# Designing a minibinder against a DUF1844 domain-containing protein

The target is a DUF1844 domain-containing protein from a Marinimicrobia bacterium, and the binder is a 91-residue minibinder with three helices.

Target sequence: MSEDKREKDKVLFISLVQSLAANCWIQLGKHINPVTGKLEKNLKEASFTIDLLDMLQAKTNGNLSPEEAAFLEKTISELKMNYVDEKMKEEKGQKKEGKEEGKEPSPAEENKKKEEKKRETRELNK

Starting binder: NDDEEFAKDLAILVFQNAIIYFSFYAEGKGGDVDEDDAIDFYKDFVDNFLSFVSSEKLKKLLKKYLDKLLDKFIEAIKKILKILKKLKKNQ

In silico complex, binder last:
Amino acid sequence: MSEDKREKDKVLFISLVQSLAANCWIQLGKHINPVTGKLEKNLKEASFTIDLLDMLQAKTNGNLSPEEAAFLEKTISELKMNYVDEKMKEEKGQKKEGKEEGKEPSPAEENKKKEEKKRETRELNK
Amino acid sequence: NDDEEFAKDLAILVFQNAIIYFSFYAEGKGGDVDEDDAIDFYKDFVDNFLSFVSSEKLKKLLKKYLDKLLDKFIEAIKKILKILKKLKKNQ
């Protein structure tokens, strides 16, 4: 009975993580939304979905089977890596498109933001 | 009975995920996928999900309901493939 419920909870958990990850892939702009047929990139929403997955990991700490923990960890790591990649592309594109001396943030300020994101992502992957 | 109803409900969630992840796969192939590719993808997706299931009783029940959903999966992905082909033409 207790083992049966644990098994059912495990497979429900895997399915939930798959669904959240799918949403995040669309929000990252890595894939189109298959319902609308449109590229619906929104990095703010992607960051929120990653925060939701981080919260899920924290709240389930100590209660996951090794398989569940590994799947969630791999999923979060892949999404965070791709978020950083897309955020870097966005920042480079904004610099290139609107870049003229006098109004643009300095390269040092943008490098600090990139380093903060790398460090934050590295800590969340731990 | 309770196990059978659980497997039936879970199969629907897995099936819905399979549709979305198929669209990601097909997009990566530029929409150059056919119905046989979709059948193979569905079987692989199902097998991968079942690898997390330790209970042989639950695994058999879940596979039973997922196999029953194959025709619905094929119908659903036909719409997705039409969308992807339109997007390829517009690029």
């Amino acid at each position: 009975m207790s083992e049966d419920k644990r098994e059912k909870d495990k497979v429900l958990f895997i399915s939930l993580v798959q669904s959240l990850a799918a949403n995040c892939w669309i929000q990252l702009g890595k894939h189109i939304n298959p319902v609308t047929g449109k590229l619906e990139k929104n990095l703010k929403e992607a960051s929120f979905t990653i925060d939701l997955l981080d919260m899920l990991q924290a709240k389930t700490n100590g209660n996951l089977s090794p398989e569940e923990a590994a799947f969630l960890e791999k999923t979060i790591s892949e999404l965070k890596m791709n978020y950083v990649d897309e955020k870097m592309k966005e920042e480079k594109g904004q610099k290139k498109e609107g870049k003229e001396e006098g109004k643009e943030p300095s390269p040092a300020e943008e490098n600090k933001k990139k380093e903060e994101k790398k460090r934050e992502t590295r800590e969340l992957n731990k | 009975n309770d196990d059978e109803e659980f497997a039936k409900d879970l199969a629907i969630l897995v099936f819905q995920n399979a549709i979305i992840y198929f669209s990601f796969y097909a997009e990566g192939k530029g929409g150059d996928v056919d119905e046989d590719d979709a059948i193979d993808f569905y079987k692989d997706f199902v097998d991968n999900f079942l690898s997390f299931v330790s209970s042989e009783k639950l695994k058999k029940l879940l596979k039973k309901y997922l196999d029953k959903l194959l025709d619905k999966f094929i119908e659903a992905i036909k719409k997705i493939l039409k969308i992807l082909k339109k997007l390829k033409k517009n690029q």

The site runs along a target helix, past Lys8, Val11, Ala22 and Trp25, into a loop bearing His31, Ile32 and Pro34. The binder's first helix follows this stretch, supported by its other helices and the loop between them. All structures and effects on binding described here are computed estimates, not measurements.

## Trial 1: Asp2Glu and Phe52Tyr

For binding the target, this pair is predicted to have essentially no effect. Binder residue 2 only grazes target Lys8 as either acid. In the second helix, Tyr52 repeats the contacts of phenylalanine, lying against target Ile14 and Glu67 with a backbone hydrogen bond to Lys10. The starting binder remains the best design so far.

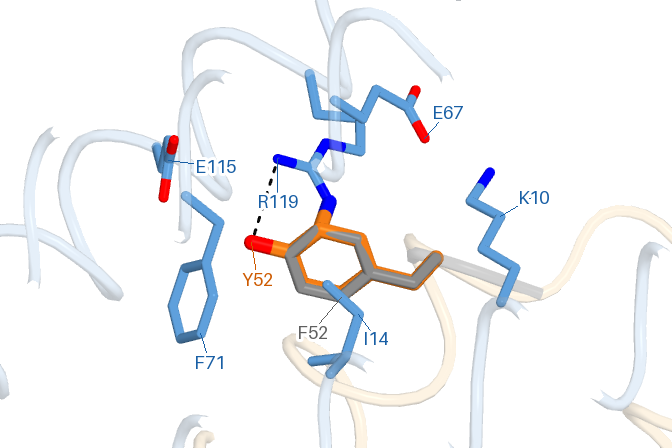
Phe52Tyr near target Lys10, Ile14 and Glu67, with the old side chain gray, the new one orange and target residues blue. Each close-up shows one of several predicted models, with close polar atoms joined by dashes; the text goes by what most predictions agree on, which may be fewer bonds.

## Trial 2: Ile20Met and Phe52Tyr

Applied to this binder, these swaps are predicted to benefit binding, and both are kept. Met20, in the first helix, rests on target Pro34 as isoleucine did, and Tyr52 again has unchanged partners. Flexible methionine may fit the proline ring better, but neither swap is tested alone.

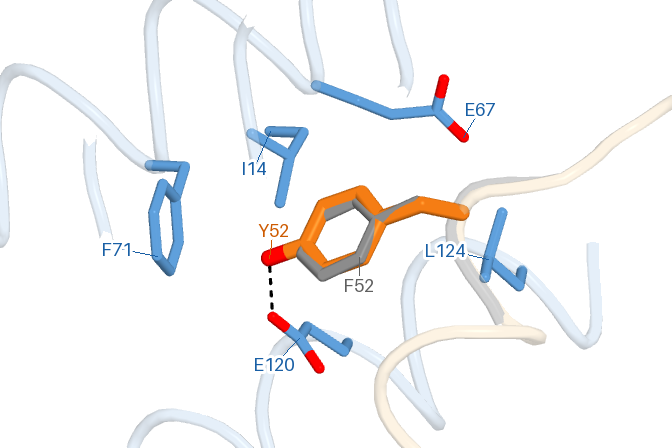
Phe52Tyr near target Ile14, Glu67 and Phe71.

## Trial 3: Phe24Tyr and Asn48Arg

Introduced into the binder, this pair severely compromises predicted affinity and is discarded. Phe24, in the first helix, nestles among target Ala22, Trp25, Ile26 and His31, while Asn48, in the second, has no consistent partner. The variant cannot be placed reliably on the target. An added hydroxyl might crowd that largely nonpolar pocket, although arginine could also be responsible.

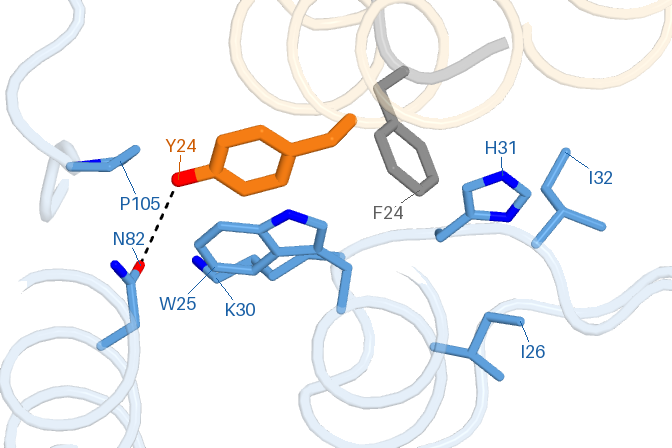
Phe24Tyr near target Trp25, Ile26 and His31.

## Trial 4: Gly28Asp and Ile74Leu

The computed effect on binding is favorable, and both swaps are carried forward. Asp28, in the first helix, brushes target His31, where glycine made no lasting contact. Residue 74, in the third helix, has no regular target partner before or after. Binder Leu87 takes over from Leu84 against target Ile32. These small changes do not clearly explain the gain.

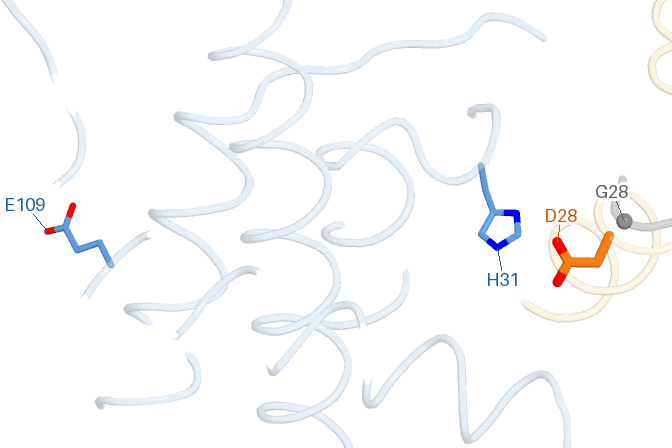
Gly28Asp beside target His31.

## Trial 5: Phe6His and Lys79Tyr

These swaps are predicted to be detrimental to binding and are dropped. Phe6, early in the first helix, covers target Lys8, Val11 and Leu12, whereas histidine retains only Lys8. In the third helix, Tyr79 skims target Val35, as lysine did, and also Pro34. Binder Asn17 loses its hydrogen bond to target Ser19. A smaller, polar ring probably covers the hydrophobic patch poorly, though its effect is not isolated.

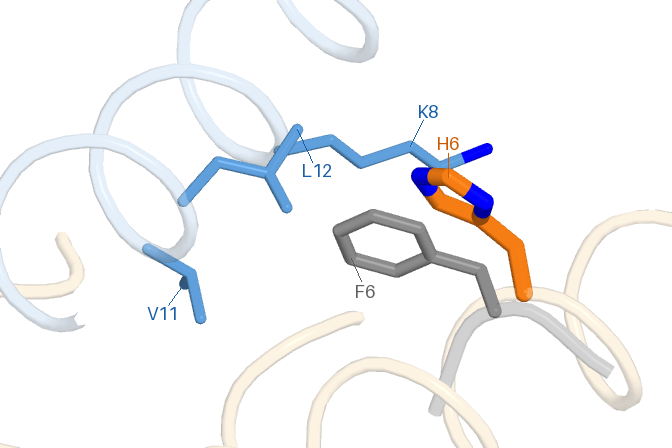
Phe6His with target Lys8, Val11 and Leu12.

## Trial 6: Phe24Leu

This swap sharply lowers modelled affinity, so phenylalanine stays. Leucine keeps target Trp25 and reaches Lys30, but gives up Ala22, Ile26 and His31. Binder Glu27 also loses its hydrogen bond to target His31. Hydrophobicity alone seems insufficient in this pocket.

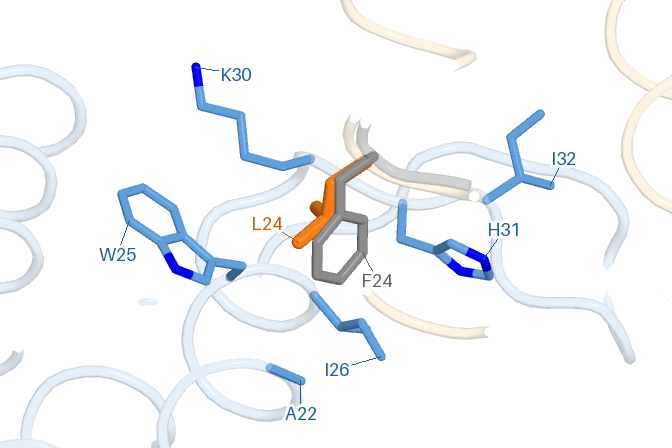
Phe24Leu among target Ala22, Trp25, Ile26, Lys30 and His31.

## Trial 7: Asp28Met

The predicted effect on binding is strongly unfavorable, and aspartate is retained. Methionine presses against target His31, which aspartate only brushed, so closer contact is no guarantee of improvement. A short, acidic side chain may suit the neighborhood of target Lys30 and His31, but the contacts do not explain so large a loss.

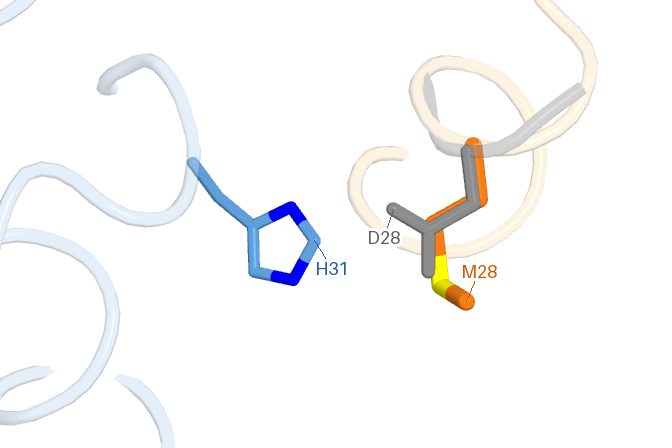
Asp28Met beside target His31.

## Trial 8: Asp3Glu and Ile83Asn

Applied to this binder, the pair is expected to weaken binding and is set aside. Asp3 forms a salt bridge with target Lys8. Glutamate loses it while remaining near the like charge of target Asp4. In the third helix, Ile83 lies against target Gly37, which polar asparagine scarcely reaches. Either loss could matter.

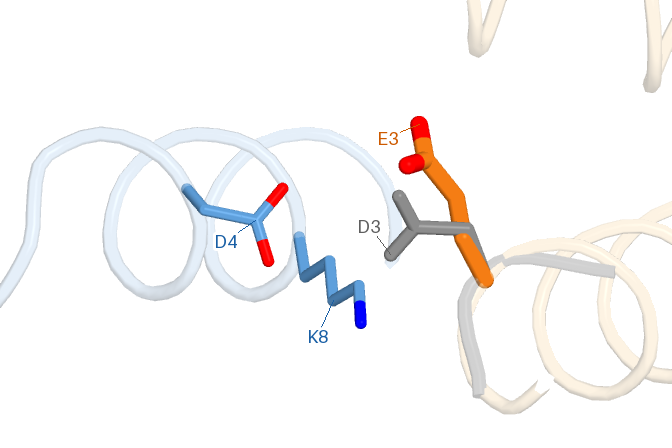
Asp3Glu near target Asp4 and Lys8.

## Trial 9: Val53Leu

Introduced alone, this swap improves predicted affinity and joins the best design so far. In the binder loop, valine touches target Val11, while leucine reaches both Val11 and Glu7. Binder Ser55 gains a backbone hydrogen bond to target Glu7, and binder Leu58 settles against target Lys8. The longer side chain plausibly seats this whole region better.

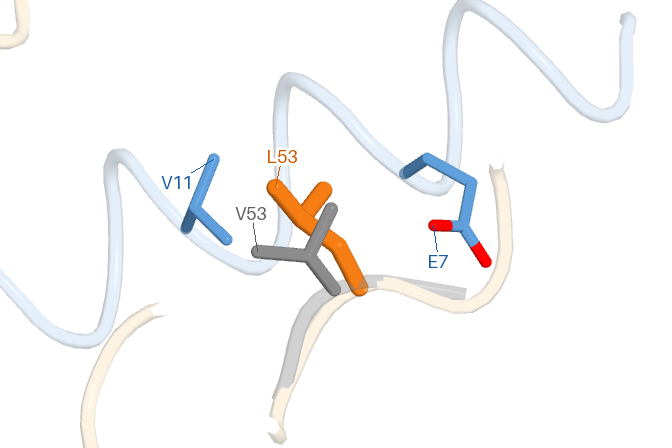
Val53Leu with target Glu7 and Val11.

## Trial 10: Tyr21Leu and Leu58His

For binding the target, this pair is computed to be highly unfavorable, and it is rejected. Tyr21, in the first helix, lies against target Gln18 and Ala22 and hydrogen-bonds to their backbone. Leucine sustains none of this. His58, in the third helix, keeps leucine's contact with target Lys8 and adds hydrogen bonds to Asp4 and Glu7. Those additions apparently cannot replace the tyrosine, though histidine may carry its own cost.

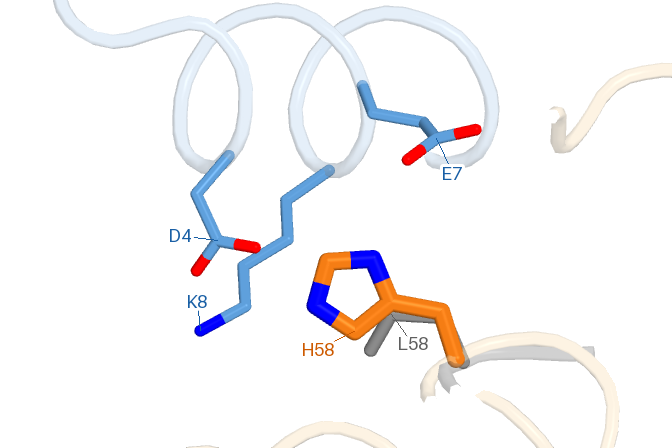
Leu58His with target Asp4, Glu7 and Lys8.

## Trial 11: Asp28His and Ile80Val

These swaps are predicted to impair binding, and neither is kept. His28 loses aspartate's light contact with target His31, along with the negative charge. In the third helix, shortening Ile80 to valine leaves only a glancing contact with target Pro34. Both changes may loosen the hold on the target loop.

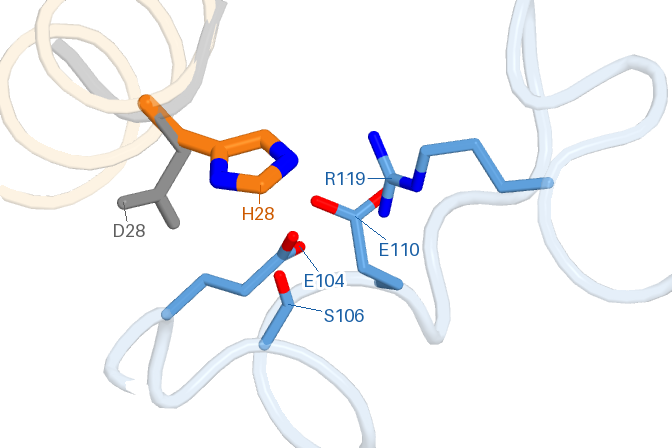
Asp28His with target Glu104, Ser106, Glu110 and Arg119.

## Trial 12: Phe6Leu and Glu27Ile

Together, these swaps greatly reduce modelled affinity and are discarded. Leu6, like histidine earlier, keeps target Lys8 but loses Val11 and Leu12. Glu27 lies against target His31 and Ile32, hydrogen-bonding to the histidine and to the isoleucine's backbone. Ile27 cannot make those side-chain bonds and merely grazes Ile32. Binder Asn17 also loses bonds to target Ser15 and Ser19. With contacts lost all along the first helix, neither swap can be singled out.

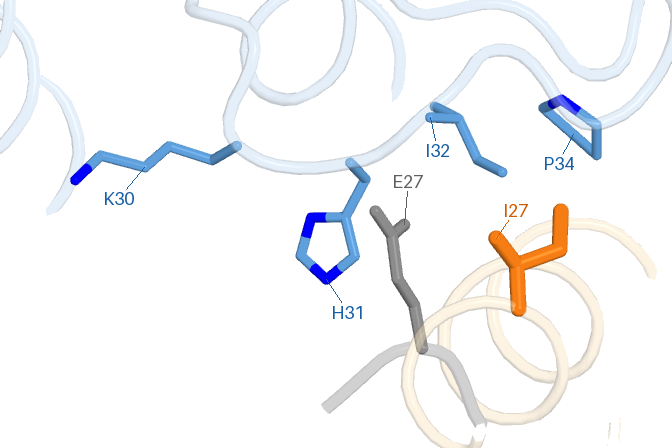
Glu27Ile near target His31 and Ile32.

## Trial 13: Leu53Ile

The predicted effect on binding is unfavorable, so leucine stays. Isoleucine touches target Val11 but loses Glu7, and binder Leu58 leaves target Lys8. Both isoleucine and valine branch next to the backbone, which suggests that leucine's advantage comes from shape rather than size alone.

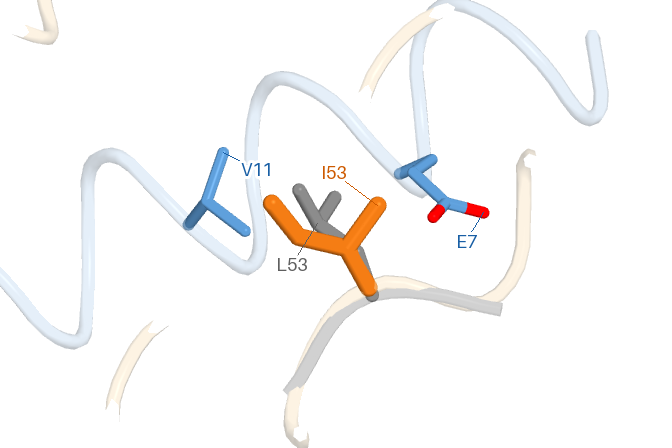
Leu53Ile with target Glu7 and Val11.

## Trial 14: Phe24Ile and Ile80Val

Applied to this binder, the pair is predicted to be very detrimental to binding and is dropped. Ile24 keeps target Trp25 and His31 but loses Ala22 and Ile26. The binder shifts, and its residues 20, 23 and 80 all lose their hold on target Pro34. An underfilled pocket is a plausible cause, perhaps compounded by Val80.

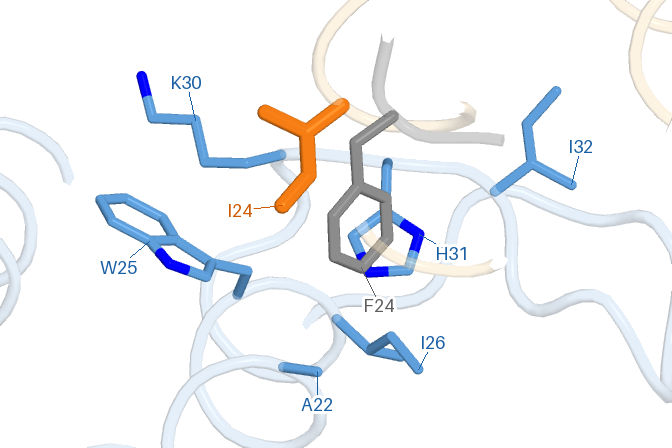
Phe24Ile among target Ala22, Trp25, Ile26 and His31.

## Trial 15: Phe24Val and Ser55Thr

These swaps give a much lower predicted affinity, and neither is adopted. Val24 touches target Trp25 and Lys30, abandoning the rest of the pocket. In the binder loop, Thr55 keeps serine's backbone hydrogen bond to target Glu7 and adds a side-chain bond. However, the binder shifts, and its Tyr21 loses the bond to the backbone of target Gln18.

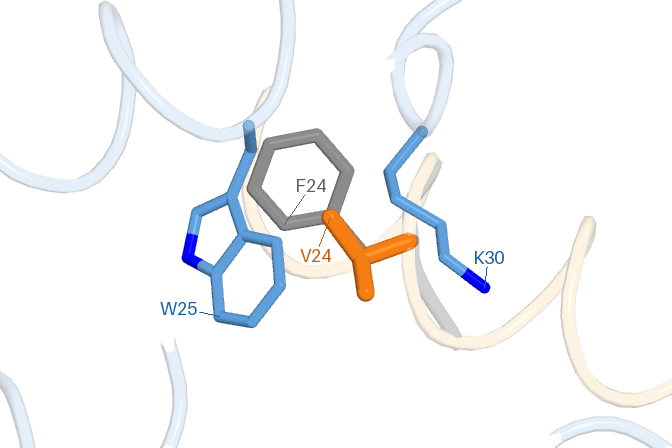
Phe24Val near target Trp25 and Lys30.

## Trial 16: Phe24Val

Alone, this swap is also computed to be strongly unfavorable for binding, and it is rejected. Valine again reaches only target Trp25 and Lys30. The binder shifts, with its Met20 moving from target Pro34 to Ile26 and His31, as if filling the vacated space. Valine is therefore enough to produce a large loss without Ser55Thr.

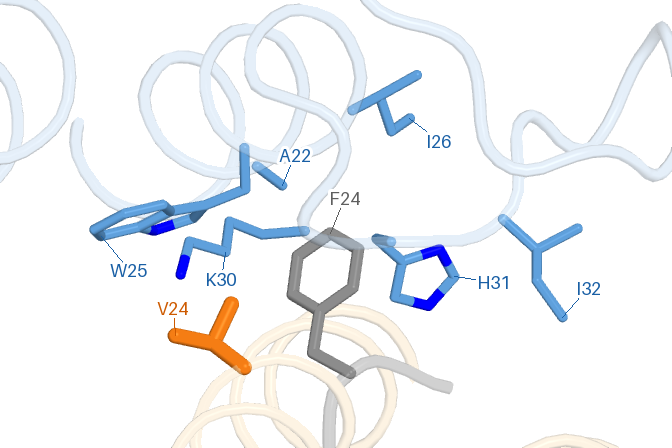
Phe24Val among target Ala22, Trp25, Ile26, Lys30 and His31.

## Trial 17: Phe24Leu

Applied to the binder that now carries Leu53, this swap is predicted to harm binding severely and is not kept. Leucine again trades target Ala22, Ile26 and His31 for Lys30. Binder Tyr21 and Glu27 lose hydrogen bonds to target Ala22 and His31, respectively. The phenyl ring appears to help position its neighbors.

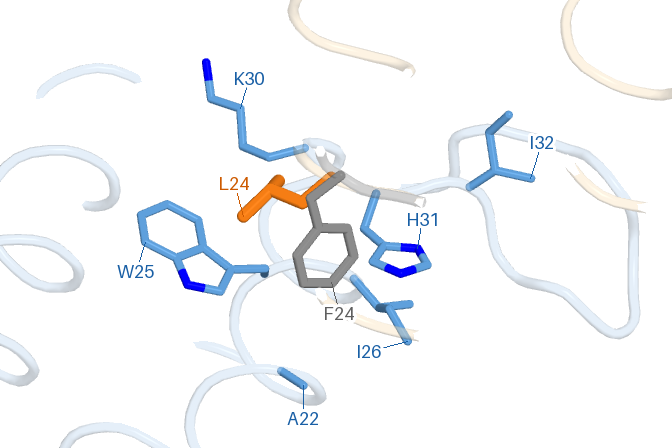
Phe24Leu among target Ala22, Trp25, Ile26, Lys30 and His31.

## What this target wants from a binder

The best design overall comes from trial 9 and carries Ile20Met, Gly28Asp, Phe52Tyr, Val53Leu and Ile74Leu. It is predicted to bind far better than the starting binder, with a confidently modelled interface.

Final binder: NDDEEFAKDLAILVFQNAIMYFSFYAEDKGGDVDEDDAIDFYKDFVDNFLSYLSSEKLKKLLKKYLDKLLDKFLEAIKKILKILKKLKKNQ

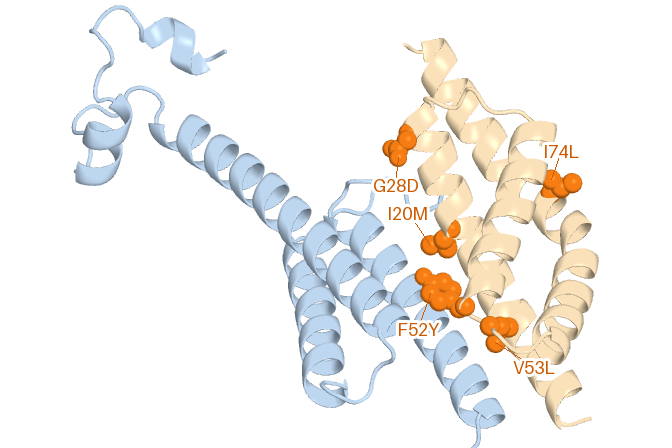
The final complex, with the target pale blue, the binder pale orange and side chains that differ from the start as orange spheres.

The predictions most clearly favor binder Phe24 in the pocket formed by target Ala22, Trp25, Ile26 and His31. They also favor leucine at binder position 53, against target Glu7 and Val11, and aspartate over methionine at position 28.

Paired swaps give less certain support to a large aromatic ring at binder position 6, the hydrogen-bonding side chains of Tyr21 and Glu27, and Asp3 for its salt bridge. The same holds for nonpolar Met20, Ile80 and Ile83 against the target loop. Binder Asn17 and Phe49 also contact the target helix but remain untested, and position 52 appears to accept phenylalanine or tyrosine.

The predictions argue against aliphatic replacements for the binder's aromatic anchors, branching next to the backbone at position 53, and adding peripheral contacts at the expense of central ones.